Nanobody design against the bacterial toxin RelG

Target, RelG: MAWRAELSPRALKQLSKLDKPTARRIIDYLRETASGEDPRSRGKGLTGNLAGLWRYRVGNYRIIASIEDDELLILAINIDHRSRIYR

Starting nanobody (VHH): EVQLVESGGGLVQPGGSLTLSCAASGSTFSTYTMAWYRQAPGKKRELVAGIDNVGNTYYMDSVKGRFTISRDNAKNSVYLQMNSLRAEDTAVYYCTARGSIGGITFGPQYWGQGTLVTVSS

A model of the two together, with the target as the first chain:
Amino acid sequence: MAWRAELSPRALKQLSKLDKPTARRIIDYLRETASGEDPRSRGKGLTGNLAGLWRYRVGNYRIIASIEDDELLILAINIDHRSRIYR
Amino acid sequence: EVQLVESGGGLVQPGGSLTLSCAASGSTFSTYTMAWYRQAPGKKRELVAGIDNVGNTYYMDSVKGRFTISRDNAKNSVYLQMNSLRAEDTAVYYCTARGSIGGITFGPQYWGQGTLVTVSS
Repeated sequence: MAWRAELSPRALKQLSKLDKPTARRIIDYLRETASGEDPRSRGKGLTGNLAGLWRYRVGNYRIIASIEDDELLILAINIDHRSRIYR
Repeated sequence: EVQLVESGGGLVQPGGSLTLSCAASGSTFSTYTMAWYRQAPGKKRELVAGIDNVGNTYYMDSVKGRFTISRDNAKNSVYLQMNSLRAEDTAVYYCTARGSIGGITFGPQYWGQGTLVTVSS
């Protein structure tokens, strides 16, 4: 089963603000995750206000994603520094 | 802005072959992820095959081994070679384009008008 990855407008803007090596690591991570058979084999399901969403980690950054099974899509909706997410 | 024109649809017998073509215009083709979607009557639109801006390909399970997507950046074209066609492949096939970076898509998705493929005895 072939998955694909996409960036929301917010995630694209967040990614554009990162240094190039960090942005590349995040892009490579998402591409690698989509090339696997199960996008949920990495990361962790979220609860509470974010129930139904998925979280990946790349270095000091968290990627919040919507996994759309019907479209075989990993939609990255937020990319932010881990400390900002908790505060 | 991208404009997409599909061609190559038609009526074929089960077990037959057909090649769909999609010509793109309006912007830089080589930076786009291209894909084919299809929609059969009464069914949801589904991704059939895709090819990203660096050449990686993706296929839905039911078409693997039968369909091949390819692109020719010099001709701003993407192709879908369909072999061993079955009745279940009957659908309107749509060419699509979307901006991409490192194989990851973003922004608006552009659609062609569609080309009908009918597989029937």

The site on RelG comprises Met1 and Ala2, the strand from Arg4 to Leu7, and the helical residues Leu12, Ile27, Leu30 and Arg31. The starting nanobody meets it mainly through CDR3, which pairs with the strand and reaches across to the helical residues. Numbering is sequential along each chain and follows no antibody scheme.

All structures and binding outcomes described here come from computational prediction, and none has been measured. Each step edits the incumbent, meaning the best nanobody so far, and is compared with it.

Step 1. Glutamate goes in place of Ile101, a CDR3 residue that rests against the target's Ile27. The variant is predicted to bind far worse and is dropped. It has no reliable pose, plausibly because a charged carboxylate makes a poor partner for a hydrocarbon side chain.

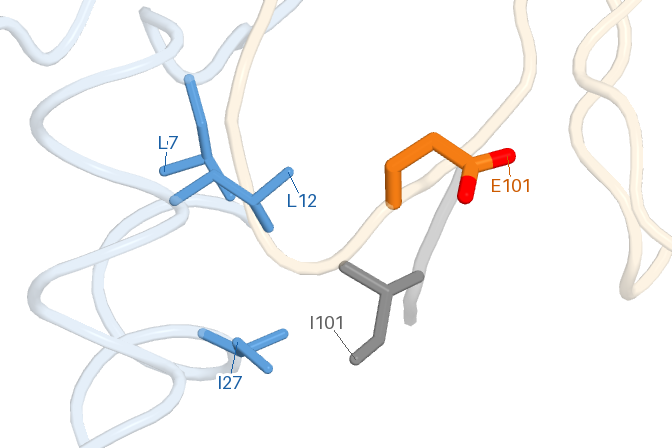
Glutamate in place of Ile101, overlaid on the earlier pose, with the old side chain gray, the new one orange and RelG's Leu7, Leu12 and Ile27 blue. In every panel, a dashed line is a polar contact in that particular model; the text counts only contacts that most of the models share.

Step 2. Lysine goes in place of Arg98 in CDR3, which lies against the target's Glu6, forms a salt bridge with it and sits near the like-charged Arg4. Predicted binding improves, and this design becomes the incumbent. Lysine keeps the salt bridge and remains near Arg4. The pose shifts, bringing the binder's Tyr58 onto Arg4 and its Ile104 onto Ile27 and off Glu6, while its Thr105 trades a hydrogen bond to the Ala5 backbone for one to Glu6. The slimmer cation may let the surrounding residues settle more favorably.

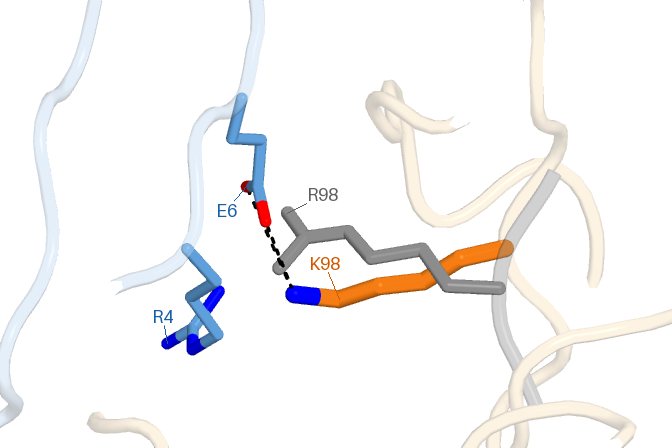
Lysine in place of Arg98, with RelG's Arg4 and Glu6.

Step 3. Tyrosine is tried in place of Lys98, the salt-bridge partner of the target's Glu6. The result is predicted to bind far worse, so lysine stays. No dependable pose emerges, but a neutral, bulky ring cannot supply the charge pairing that both arginine and lysine offer, which may explain the loss.

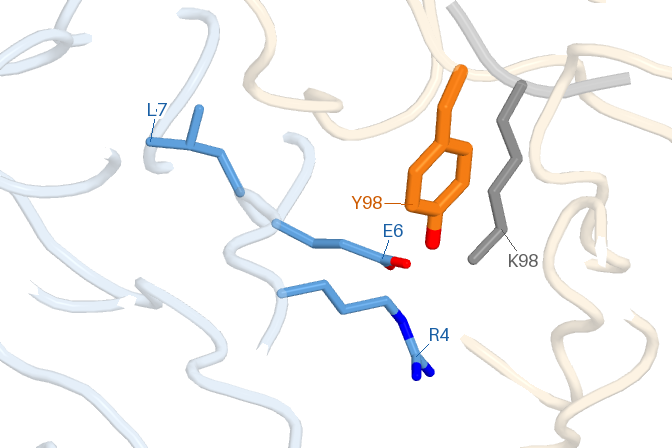
Tyrosine in place of Lys98, with RelG's Arg4, Glu6 and Leu7.

Step 4. Two edits come together: alanine in place of Lys98, which pairs with the target's Glu6, and asparagine in place of Gly102, whose backbone hydrogen-bonds to the target's Arg31. Modelled binding is far worse, and neither is kept. The nanobody cannot be placed with confidence. Either the missing charge or a new side chain in the CDR3 loop could be responsible.

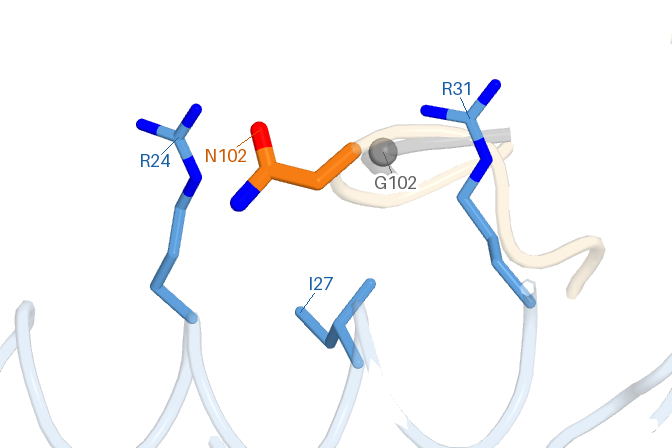
Asparagine in place of Gly102, with RelG's Arg24, Ile27 and Arg31.

Step 5. Tyrosine goes in place of Phe106, a CDR3 residue touching the target's Leu12. This variant is predicted to bind about as well, and the incumbent stands. The new ring contacts both Leu7 and Leu12 of RelG, and its hydroxyl seems to make little difference beside these nonpolar residues.

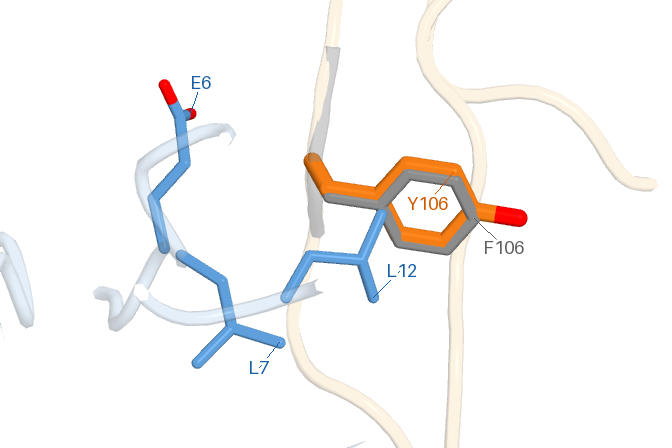
Tyrosine in place of Phe106, with RelG's Glu6, Leu7 and Leu12.

Step 6. The edit is serine in place of Gly102, which meets the target's Arg31 through its backbone. Predicted binding falls sharply, and glycine is retained. There is no trustworthy pose to inspect. Glycine allows backbone angles that other residues resist, so even a small side chain may distort this part of the loop.

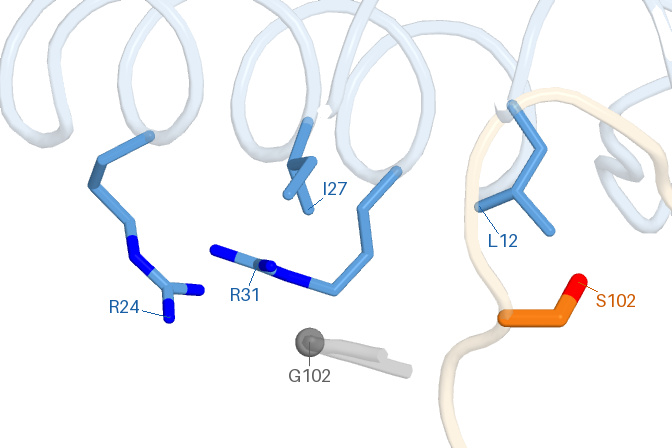
Serine in place of Gly102, overlaid on the earlier pose, with RelG's Arg24, Ile27 and Arg31.

Step 7. In CDR2, aspartate goes in place of Tyr58, which leans on the target's Arg4. The design is predicted to bind far worse and is set aside. Although an acid could in principle pair with arginine, no convincing pose results. A broad ring probably gives Arg4 a surface that the short aspartate cannot.

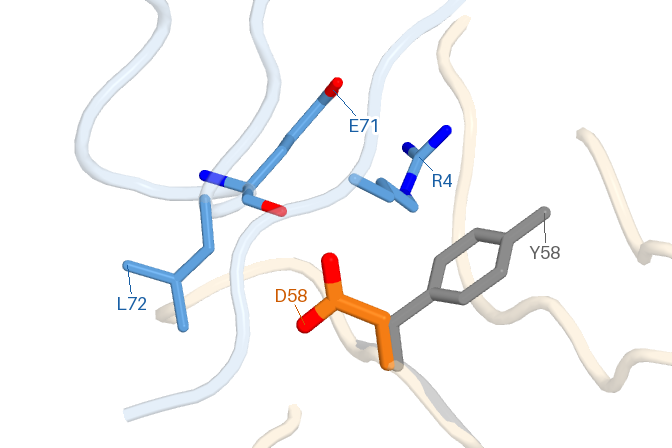
Aspartate in place of Tyr58, overlaid on the earlier pose, with RelG's Arg4, Glu71 and Leu72.

Step 8. This step puts valine in place of Ile104 and tyrosine in place of Phe106. The isoleucine sits among the target's Ala5, Leu7, Ile27, Leu30 and Arg31, and the phenylalanine touches Leu12. The pair is predicted to bind better, and both edits are carried forward. Valine gives up Leu30 and picks up Glu6, while tyrosine stays on Leu12. Since tyrosine alone makes little difference in step 5, valine is the likely contributor, perhaps fitting more easily between strand and helix.

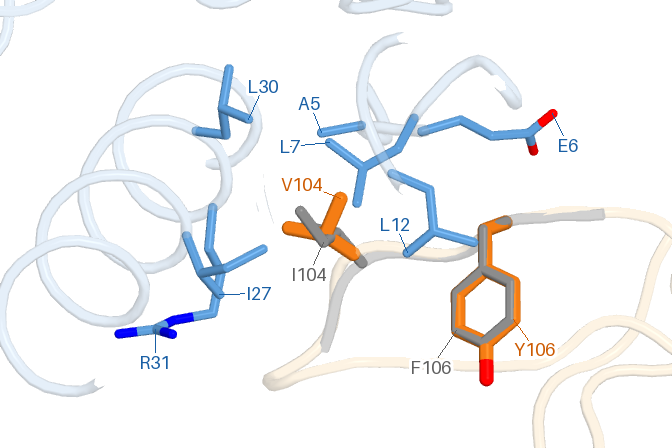
Valine in place of Ile104 and tyrosine in place of Phe106, with RelG's Ala5 to Leu7, Leu12, Ile27, Leu30 and Arg31.

Step 9. Serine goes in place of Asn56, a CDR2 residue without a lasting target contact, and leucine in place of Thr105. The threonine pairs its backbone with the target's Ala5 and Leu7 and hydrogen-bonds to Glu6. Computed binding is far worse, and the incumbent is unchanged. Leucine has no hydroxyl to offer Glu6, which might matter in this particular sequence, but with no reliable pose the cause is uncertain.

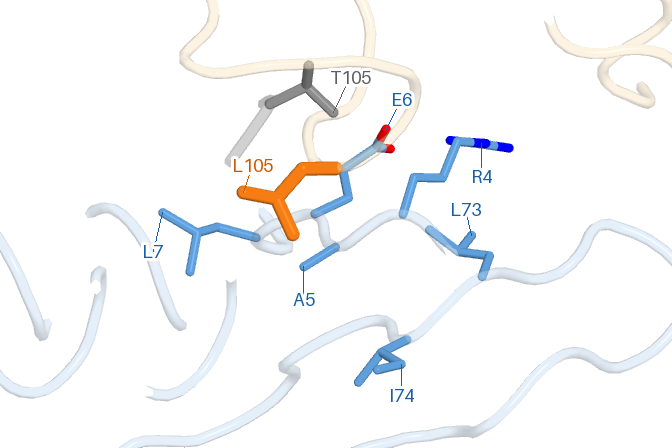
Leucine in place of Thr105, overlaid on the earlier pose, with RelG's Arg4 to Leu7, Leu73 and Ile74.

Step 10. CDR3 receives valine in place of Ile101, isoleucine in place of Val104, valine in place of Thr105 and isoleucine in place of Tyr106. Between them, the old residues touch the target's Ala5 to Leu7, Leu12, Ile27 and Arg31. The combination is predicted to bind far worse and is discarded. Its pose is unresolved, and no single edit can be blamed. Four side chains that branch next to the backbone may together constrain the loop unfavorably.

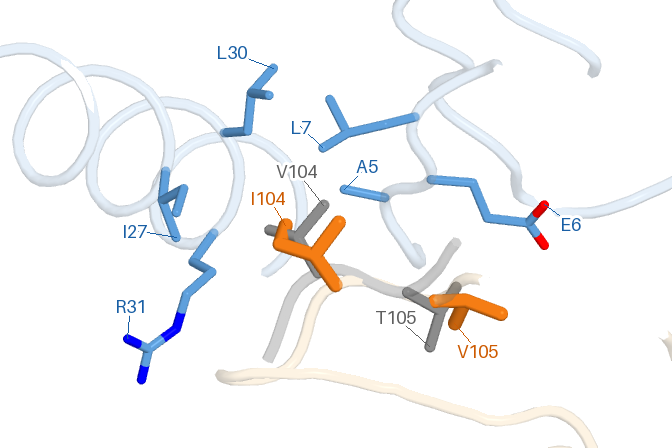
Isoleucine in place of Val104 and valine in place of Thr105, with RelG's Ala5 to Leu7, Ile27, Leu30 and Arg31.

Step 11. The only edit is serine in place of Asn56, which has no steady partner on RelG. Predicted binding is essentially unchanged, and asparagine stays. Serine finds no partner either, though the binder's Asp61 now touches the target's Asp70. This suggests that the loss in step 9 involves Leu105, alone or together with the serine.

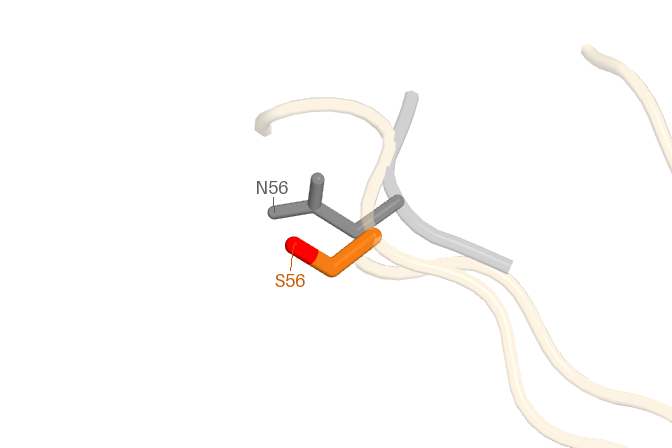
Serine in place of Asn56, with no RelG residue close enough to draw.

Step 12. Asparagine goes in place of Gly102, the backbone partner of the target's Arg31, this time unaccompanied. The variant is predicted to bind far worse and is not kept. It retains the backbone bond and adds hydrogen bonds to RelG's Asp28 and Arg31, so the contacts do not explain the loss. As with serine, the likely cost lies in a loop shape that suits glycine.

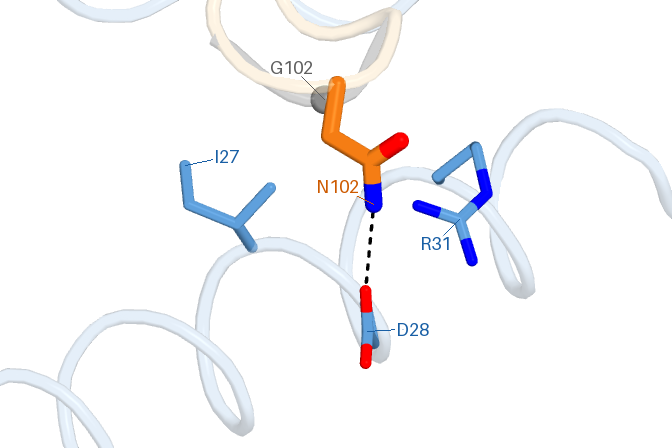
Asparagine in place of Gly102, with RelG's Ile27, Asp28 and Arg31.

Step 13. The edits are aspartate in place of Asn53, leucine in place of Val54, leucine in place of Thr105 and isoleucine in place of Tyr106. The first two, in CDR2, have no stable target contact; the threonine bonds to RelG's Ala5, Glu6 and Leu7, and the tyrosine touches Leu12. This design is predicted to bind better and becomes the incumbent. Asp53 remains free, Leu54 reaches the target's Arg31, and Ile106 meets its Leu7 and Leu12. Leu105 preserves the backbone pairing and lies along Arg4 and Glu6. The binder's Lys98 also settles against Glu6, while its Tyr58 leaves Arg4. Broader nonpolar packing may account for the gain, though no edit is isolated. The contrast with step 9 suggests that the effect of Leu105 depends on the accompanying residues.

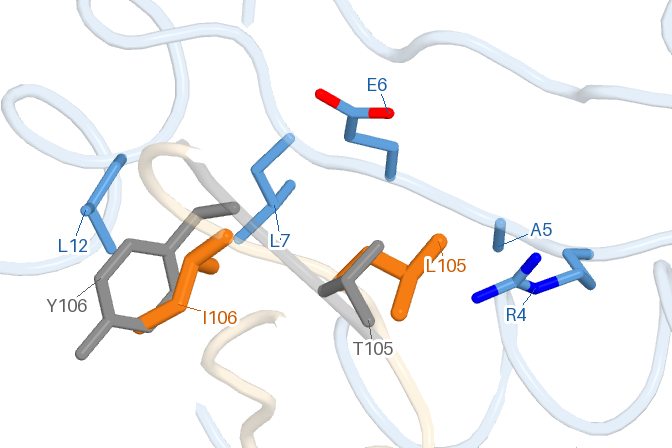
Leucine in place of Thr105 and isoleucine in place of Tyr106, with RelG's Arg4 to Leu7 and Leu12.

Step 14. Arginine goes in place of Gln109, a CDR3 residue with no consistent contact on the target. Modelled binding improves, and the edit is carried forward. Arginine makes no steady contact either, but the binder's Tyr58 returns to the target's Arg4. The effect may be indirect, and the contacts do not show how it arises.

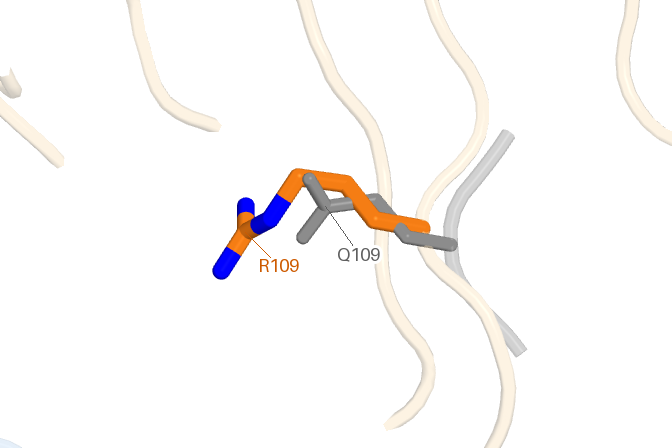
Arginine in place of Gln109, with no RelG residue close enough to draw.

Step 15. Tyrosine is tried in place of Leu105, which covers the target's Arg4 and Glu6 and pairs with the backbone of Ala5 and Leu7. The variant is predicted to bind far worse, so leucine remains. Tyrosine makes the same contacts, leaving the drop unexplained, although its large, rigid ring may be harder to accommodate along the strand.

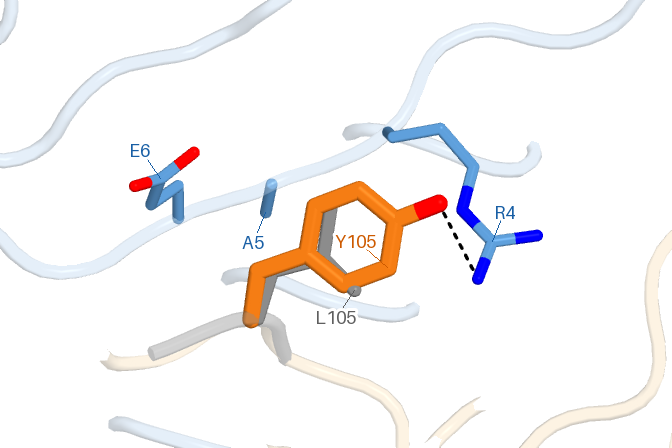
Tyrosine in place of Leu105, with RelG's Arg4, Ala5 and Glu6.

Step 16. Valine goes in place of Tyr59, a CDR2 residue that only grazes the target's Ala2. The design is predicted to bind about equally well, and the incumbent stands. Valine likewise just brushes Ala2, and the binder's Asp61 loses its hydrogen bond to the backbone of RelG's Met1. This edge of the interface appears to contribute little.

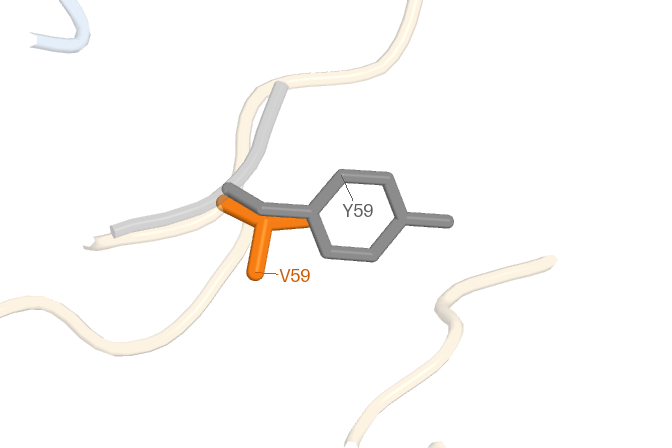
Valine in place of Tyr59, with no RelG residue close enough to draw.

The best design overall is that of step 14, which is predicted to bind far better than the start and has a confidently modelled interface. It differs from the start by Asp53, Leu54, Lys98, Val104, Leu105, Ile106 and Arg109.

Final nanobody: EVQLVESGGGLVQPGGSLTLSCAASGSTFSTYTMAWYRQAPGKKRELVAGIDDLGNTYYMDSVKGRFTISRDNAKNSVYLQMNSLRAEDTAVYYCTAKGSIGGVLIGPRYWGQGTLVTVSS

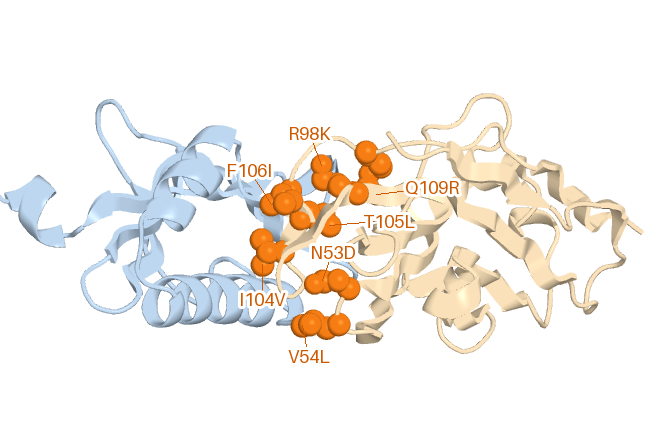
The whole final complex, with RelG pale blue, the nanobody pale orange and the side chains that differ from the start as orange spheres.

The predictions favor a binder whose CDR3 pairs its backbone, at position 105, with RelG's Ala5 and Leu7 and surrounds that pairing with nonpolar side chains. Ile101 covers the target's Ile27, a compact Val104 sits between strand and helix, and isoleucine or an aromatic ring at 106 meets the target's Leu12. Leucine at 105 is favored only as introduced together with Asp53, Leu54 and Ile106. Position 98 does best with a positive charge, preferably lysine, facing the target's Glu6, and position 102 with glycine beside its Arg31, which the binder's Leu54 also touches. RelG's Arg4 is held by the binder's Tyr58 ring, a salt bridge from Asp52 and a backbone hydrogen bond from Gly103, though the last two are untested by edits. Arginine is favored at 109 despite having no steady contact. The predictions disfavor an acid at 58 or 101, tyrosine at 98 or 105, and serine or asparagine at 102, even where the edit adds hydrogen bonds.